Q: What is the target, and where is its site?

A: It is a sigma-54 modulation protein from Flavobacteriaceae, possibly a single domain. The site is mostly helical, with nonpolar side chains bordered by charged ones.

Q: The target sequence is: MIIEKNMKTNIQFVQMPTSETMKIYVQERLDKLFKKYDWIIRADVFFKKENDPKGKGKICDVELSLPGPKIYATSNAEKFEMAFKETLNDLEKQLKKRKQEMKPYI

The starting minibinder, 72 residues long, is: DEETEMFIEGLFDAIEANKELSNSDSEAKLRTAQRLYRRYRRATDEEEAEDLSIEIKDILFEILFEFEEQQQ

Backbone model:
Amino acid sequence: MIIEKNMKTNIQFVQMPTSETMKIYVQERLDKLFKKYDWIIRADVFFKKENDPKGKGKICDVELSLPGPKIYATSNAEKFEMAFKETLNDLEKQLKKRKQEMKPYI
Amino acid sequence: DEETEMFIEGLFDAIEANKELSNSDSEAKLRTAQRLYRRYRRATDEEEAEDLSIEIKDILFEILFEFEEQQQ
């Protein structure tokens, strides 16, 4: 079936050209995250540019829909793939905390 | 695992298909990724294999991002 992929992932390039390489990169990393935290409902990924006098300006925002409150992270880096990796690291720290809140008593 | 190996080998193939865009830096990165891939295929520790696969993919994607940038 050709419709199974991307049901959990939405990737937007805000006012910029799309990148097929970046879509594949993001999806591969999110698929691994989904396997590790199988209770994630959806990921919304936004790539943005802004003028930054410090030479950054490559922004990646990610929102994860979860049981309970959503979590969100953003990063501003010199490269979009760097921004995405930083955002994902931040989100995984938040996911670990949420997982601890969901543990049953054993 | 087989899925991870197929994915990584697909990235190597994409780089080979675009090797006219290579330079000395991307070729050095490619050699590093190839060395790590040989380690990955021999690894018996699951956590080491996962870490290697992440590093290999990061390197290969870095090369492909640079190729994509040259074609703008």

How should I read the comparisons?

A: Structures and outcomes alike come from a prediction model, so real binding may differ. Each variant is compared with the parent, the best design so far. Swapped residues are always the binder's, and the partners they touch are the target's.

Q: What do E to D at position 47 and F to L at position 65 do?

A: Both lie in helix 3, where E47 has no lasting partner and F65 rests against T21, M22, Y25 and E81. The pair is predicted to boost binding greatly and is carried forward. L65 keeps all those partners but Y25, while D47 stays free. Leucine may fit more easily, though neither swap is isolated.

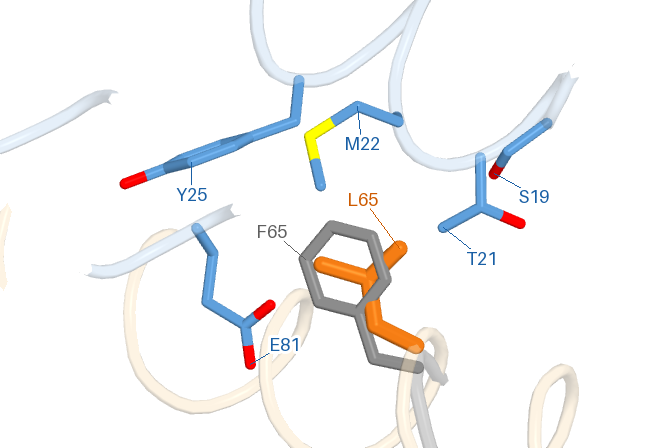
F to L at position 65 near target T21, M22, Y25 and E81, with the old side chain gray, the new orange and target residues blue. Throughout, dashed lines are the polar contacts of just the one model drawn; the discussion ignores those that don't recur across predictions.

Q: And I to N at position 54, with L to F at position 65?

A: I54, in helix 3, touches K32; L65 touches T21, M22 and E81. This variant ranks lower. N54 hydrogen-bonds to K32 and F65 reaches Y25, but binder D58 loses its Y25 hydrogen bond, a possible cost.

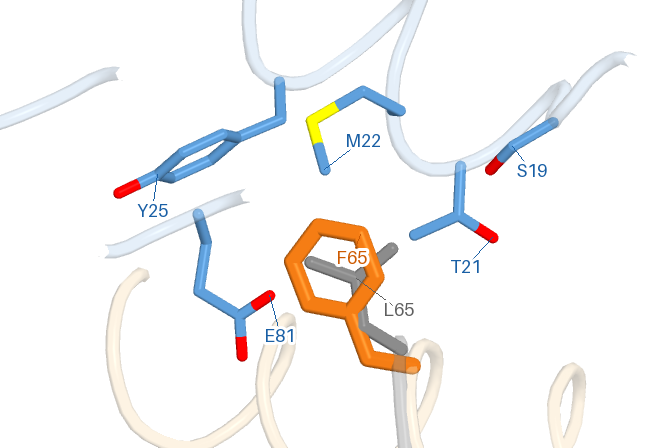
L to F at position 65, near target M22 and Y25.

Q: What about E to D at position 50 and F to M at position 61?

A: In helix 3, E50 forms a salt bridge with K32, and F61 covers T21, I24 and Y25. The variant underperforms badly in silico. The shorter D50 loses K32 and M61 loses I24; either could matter.

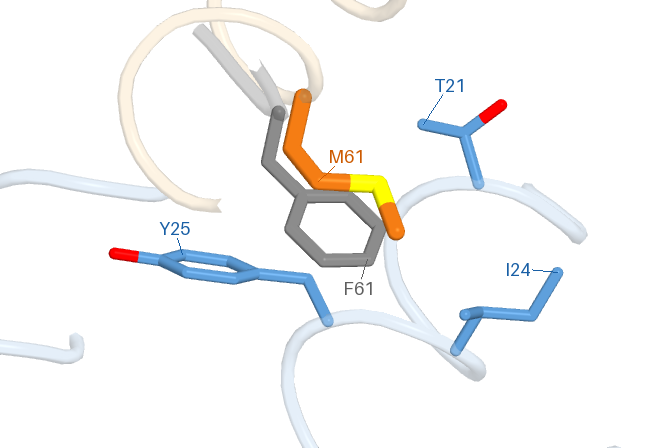
F to M at position 61, near target T21, I24 and Y25.

Q: Suppose F to M at position 61 accompanies E to L at position 68?

A: Two turns beyond F61 and its patch, E68 hydrogen-bonds to S19 and T21. The pair is predicted to be very damaging. No reliable placement emerges, though leucine's side chain cannot make such bonds.

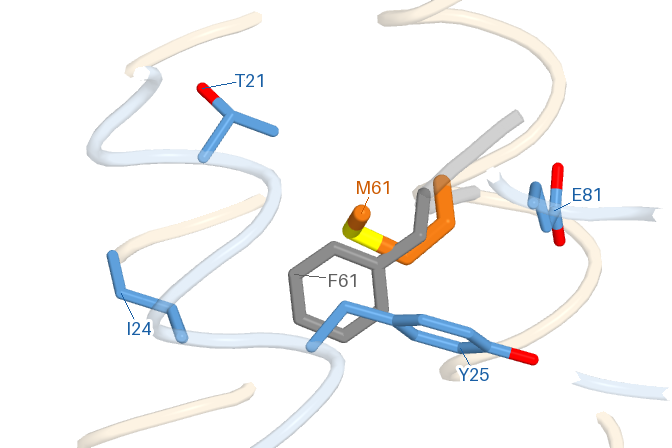
F to M at position 61, beside target I24 and Y25.

Q: How about F to K at position 7 and L to T at position 64?

A: F7, in helix 1, leans on E28; L64, in helix 3, grazes T21. This ranks far lower. K7 forms a salt bridge with E28 and T64 meets T21, but binder E68 stops packing against S19. The contacts hardly explain so large a drop.

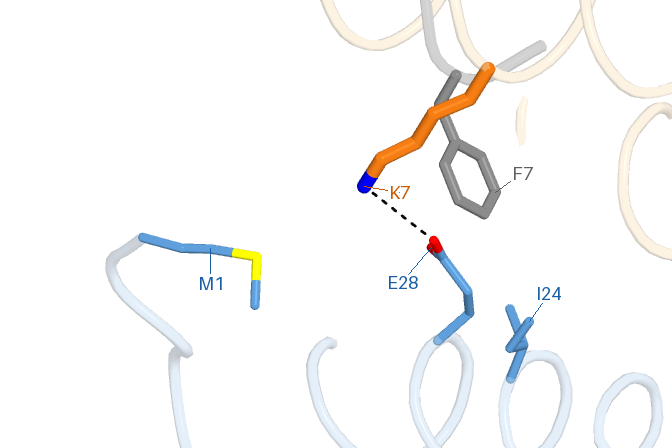
F to K at position 7, near target I24 and E28.

Q: And L to F at position 65 with Q to L at position 71?

A: L65 touches T21, M22 and E81; Q71, late in helix 3, is free. The swaps are predicted to diminish binding sharply. L71 stays free and F65 adds Y25, but binder D58 loses its Y25 hydrogen bond and binder F61 loses T21. The ring may disturb its neighbours.

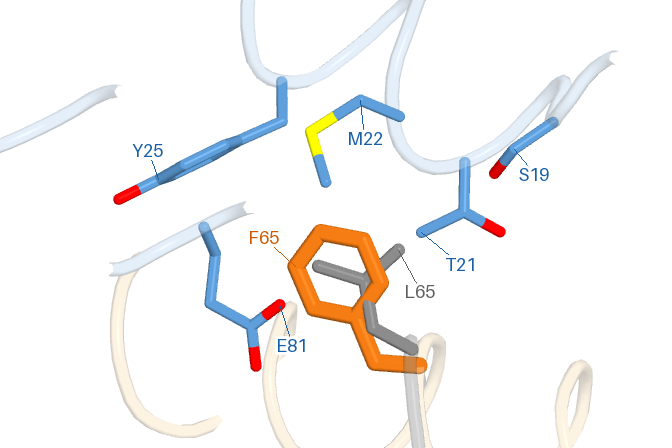
L to F at position 65, near target T21 and Y25.

Q: What of K to Y at position 57 and F to M at position 61?

A: K57, in helix 3, forms a salt bridge with E28; F61 covers T21, I24 and Y25. The variant ranks much lower. Y57 only brushes Y25 and E28, while M61 keeps all three partners. The lost charge pair or the lost flat ring may be responsible.

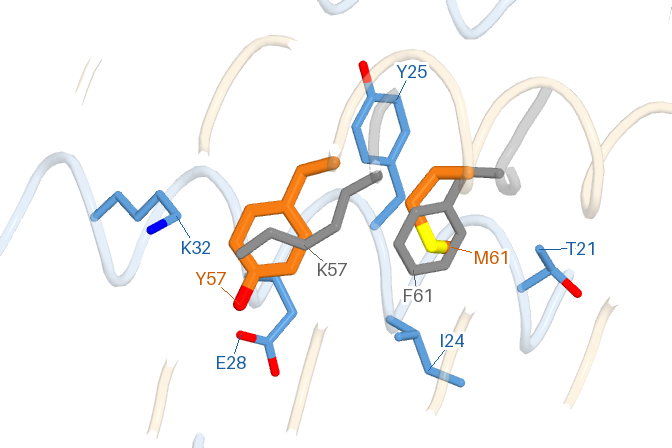
K to Y at position 57 and F to M at position 61, near target Y25 and E28.

Q: And F to W at position 7 with D to Y at position 58?

A: F7 touches E28; D58, in helix 3, hydrogen-bonds to Y25 and pairs with R29. This is predicted to be strongly deleterious. The binder shifts, setting W7 on I24 and Y58 on Y25, E28 and R29, perhaps to accommodate the added bulk.

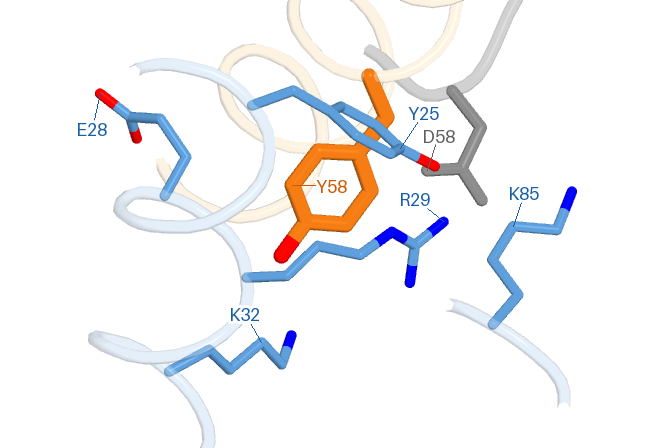
D to Y at position 58, near target Y25, E28 and R29.

Q: What follows from F to Y at position 7 and E to S at position 68?

A: F7 meets E28, and E68 bonds to S19 and T21. In silico, the variant underperforms severely. Its placement is uncertain; serine may be too short to replace glutamate.

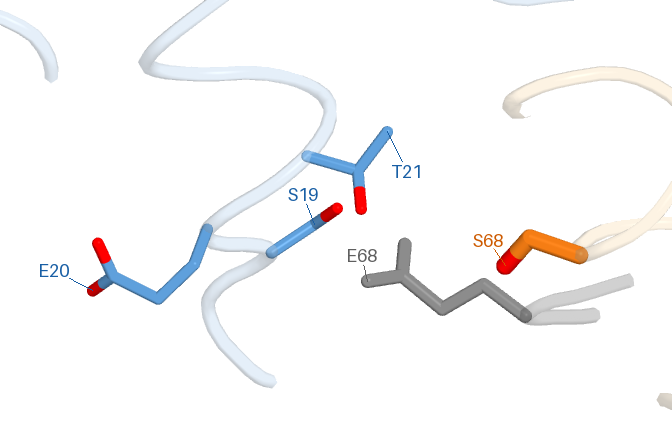
E to S at position 68, near target S19 and T21.

Q: And E to Q at position 20 with L to F at position 65?

A: Binder E20, in helix 1, has no regular partner; L65 touches T21, M22 and E81. This ranks far lower. Q20 stays free, F65 adds Y25, and binder K57 stops packing against E28. The cause is unclear from these small changes.

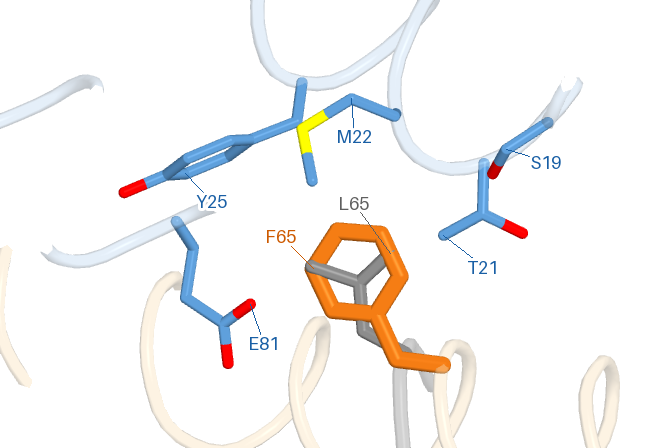
L to F at position 65, near target Y25 and E81.

Q: How do D to N at position 58 and F to E at position 61 fare?

A: D58 holds Y25 and R29; F61 covers T21, I24 and Y25. The pair is predicted to be highly damaging. No dependable arrangement appears, possibly because a salt bridge goes as a charge arrives at a nonpolar patch.

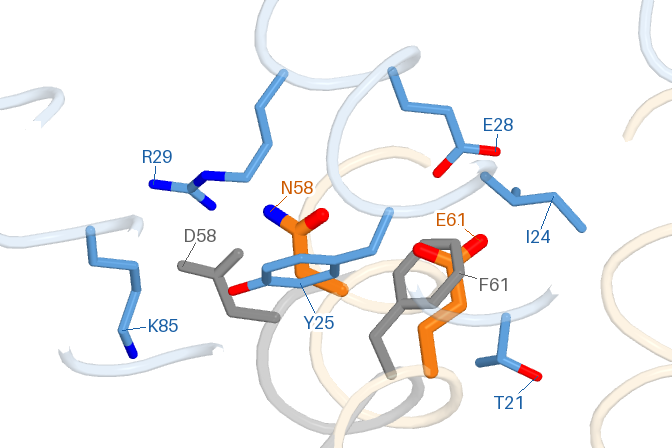
D to N at position 58 and F to E at position 61, near target I24, Y25 and R29.

Q: And S to A at position 53 with L to E at position 65?

A: S53, in helix 3, is unengaged; L65 touches T21, M22 and E81. Binding is predicted to diminish greatly. The binder cannot be placed reliably, but E65 might repel target E81.

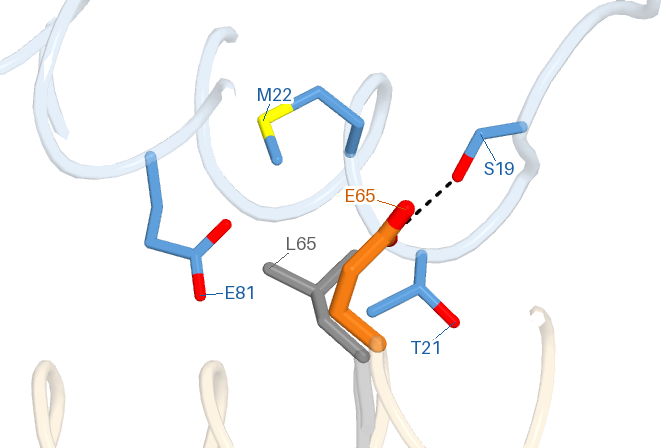
L to E at position 65, near target M22 and E81.

Q: What about I to D at position 54 and K to E at position 57?

A: I54 rests on K32, and K57 pairs with E28. This variant outperforms the parent in silico and replaces it. Both new acids form salt bridges with K32, D54 touches R29, and binder S53 gains a hydrogen bond to K32. This network probably outweighs having E57 beside the like-charged E28.

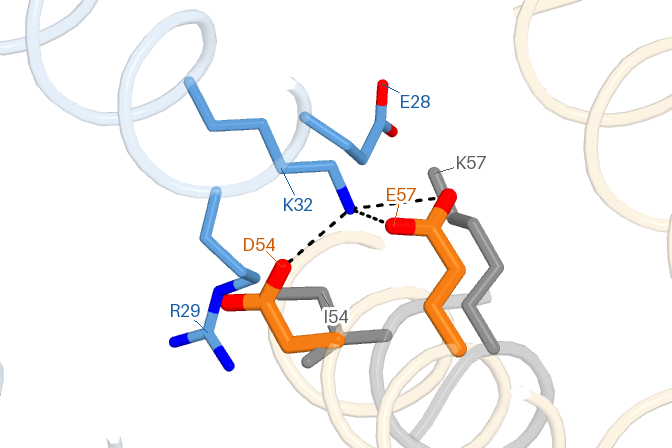
I to D at position 54 and K to E at position 57, near target E28, R29 and K32.

Q: And S to V at position 53 with F to N at position 61?

A: S53 now bonds to K32; F61 covers T21, I24 and Y25. The variant ranks much lower. V53, lacking a hydroxyl, only grazes K32, and N61 keeps just Y25. The two losses may compound.

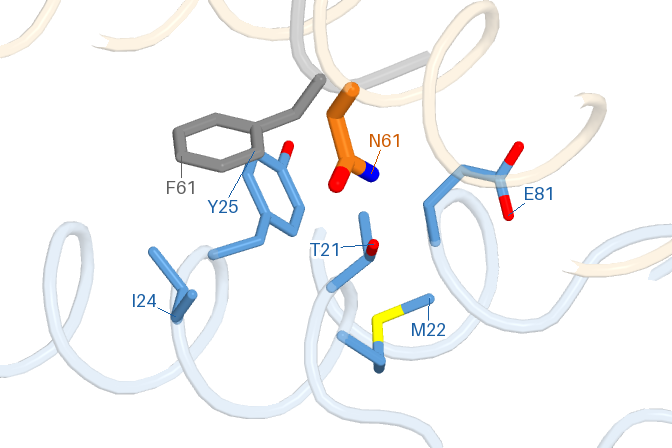
F to N at position 61, near target T21, I24 and Y25.

Q: What of F to R at position 7 and D to E at position 58?

A: In this parent F7 touches I24 and E28, while D58 holds Y25, R29 and K85. The pair is predicted to be deleterious. R7 pairs with E28 but approaches the positive K32, and E58 keeps only K85, as a salt bridge. Binder S53 loses K32, suggesting a disturbed network.

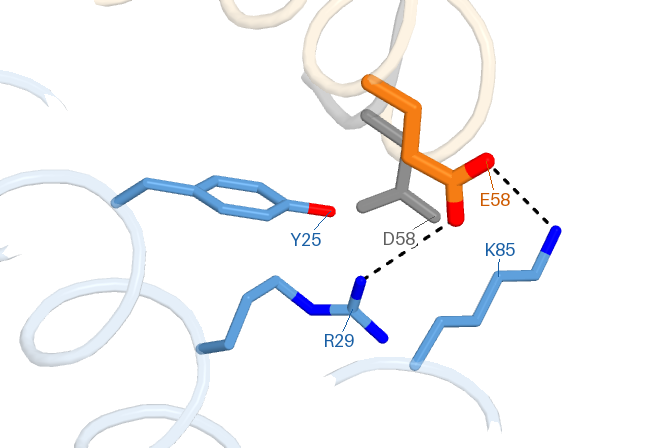
D to E at position 58, near target Y25, R29 and K85.

Q: And L to F at position 65 with E to K at position 69?

A: L65 touches T21, M22 and E81; E69, in helix 3, is free. This is predicted to be neutral, so the parent stays. K69 finds no partner, F65 adds Y25, and binder D58 gains a salt bridge with K85. Phenylalanine's cost seems to depend on context.

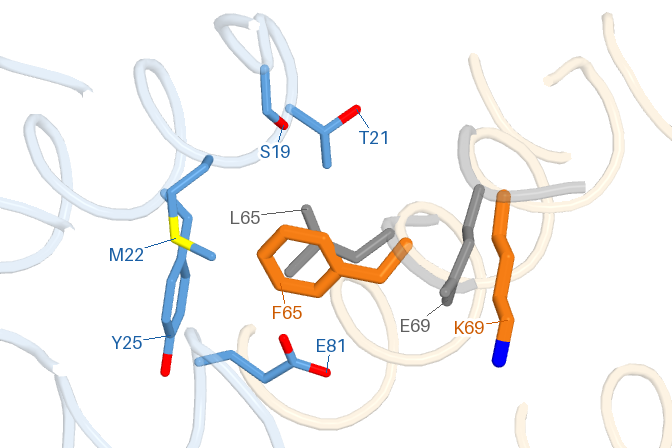
L to F at position 65 and E to K at position 69, with target M22 and Y25.

Q: How about D to S at position 1 and S to L at position 22?

A: Both are binder loop residues without lasting partners. The swaps are predicted to be tolerated, ranking about level, and are not kept. Neither new residue engages the target, which probably explains it.

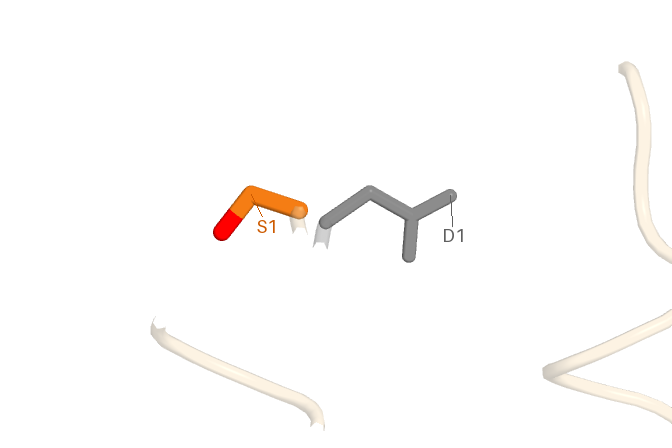
D to S at position 1, with no target residue close enough to draw.

Q: And D to V at position 58 with E to Y at position 62?

A: D58 holds Y25, R29 and K85; E62, in helix 3, skims E81. The variant ranks far lower. Y62 settles against E81, but V58 merely brushes Y25 and R29, and binder S53 loses K32. The missing polar bonds are a likely cause.

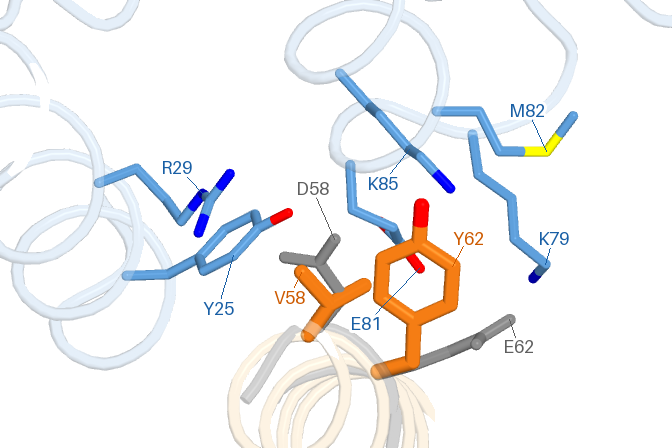
D to V at position 58 and E to Y at position 62, near target Y25, R29 and E81.

Q: What about D to E at position 58 with F to N at position 61?

A: D58 holds Y25, R29 and K85; F61 covers T21, I24 and Y25. The pair is predicted to be neutral, and the parent remains. E58 pairs with K85, N61 keeps only Y25, and binder E68 gains a hydrogen bond to the backbone of target E20. The contacts do not clearly explain why these swaps fare better together than with their earlier companions.

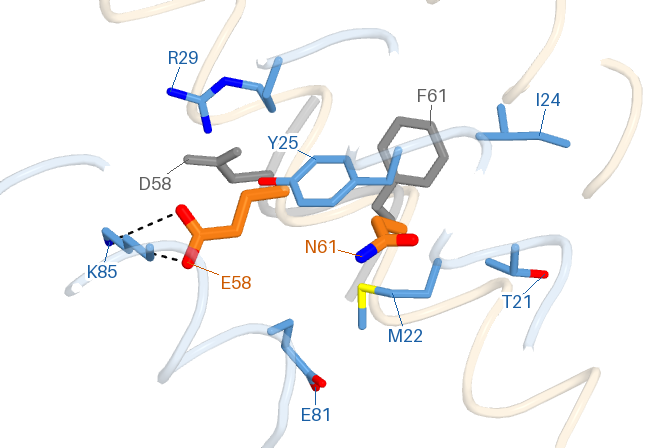
D to E at position 58 and F to N at position 61, near target Y25 and K85.

Q: Which design is best overall?

A: It carries D47, D54, E57 and L65, ranks far higher than the start, and has a confidently predicted interface. Its sequence is: DEETEMFIEGLFDAIEANKELSNSDSEAKLRTAQRLYRRYRRATDEDEAEDLSDEIEDILFEILLEFEEQQQ

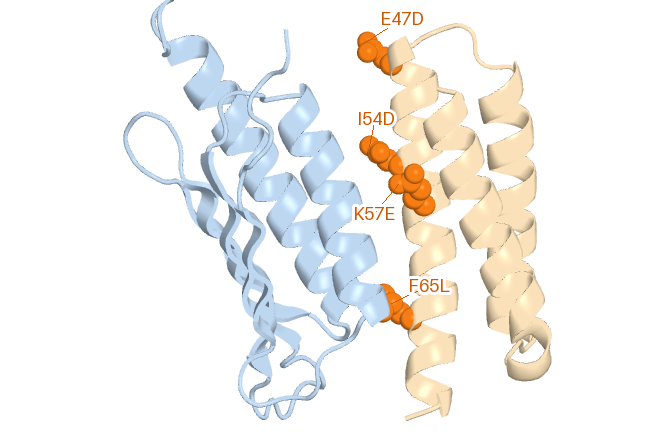
The whole final complex, target pale blue and binder pale orange, with side chains that differ from the start as orange spheres.

Q: What does this target want from a binder?

A: The predictions favor an interface carried by helix 3, though paired swaps leave individual credit uncertain. Nonpolar binder F61 and L65 cover target T21, M22, I24 and Y25, helped by F7 from helix 1. Binder S53 and acids at 54 and 57 surround target K32. Binder D58 links target Y25 and R29, and binder E68 hydrogen-bonds to target S19 and T21.

They disfavor variants with acids at binder positions 61 or 65, positive charge at 7, valine or tyrosine at 58, or leucine or serine at 68. Replacing F61 or restoring F65 usually accompanies a lower rank, although each is tolerated in one combination.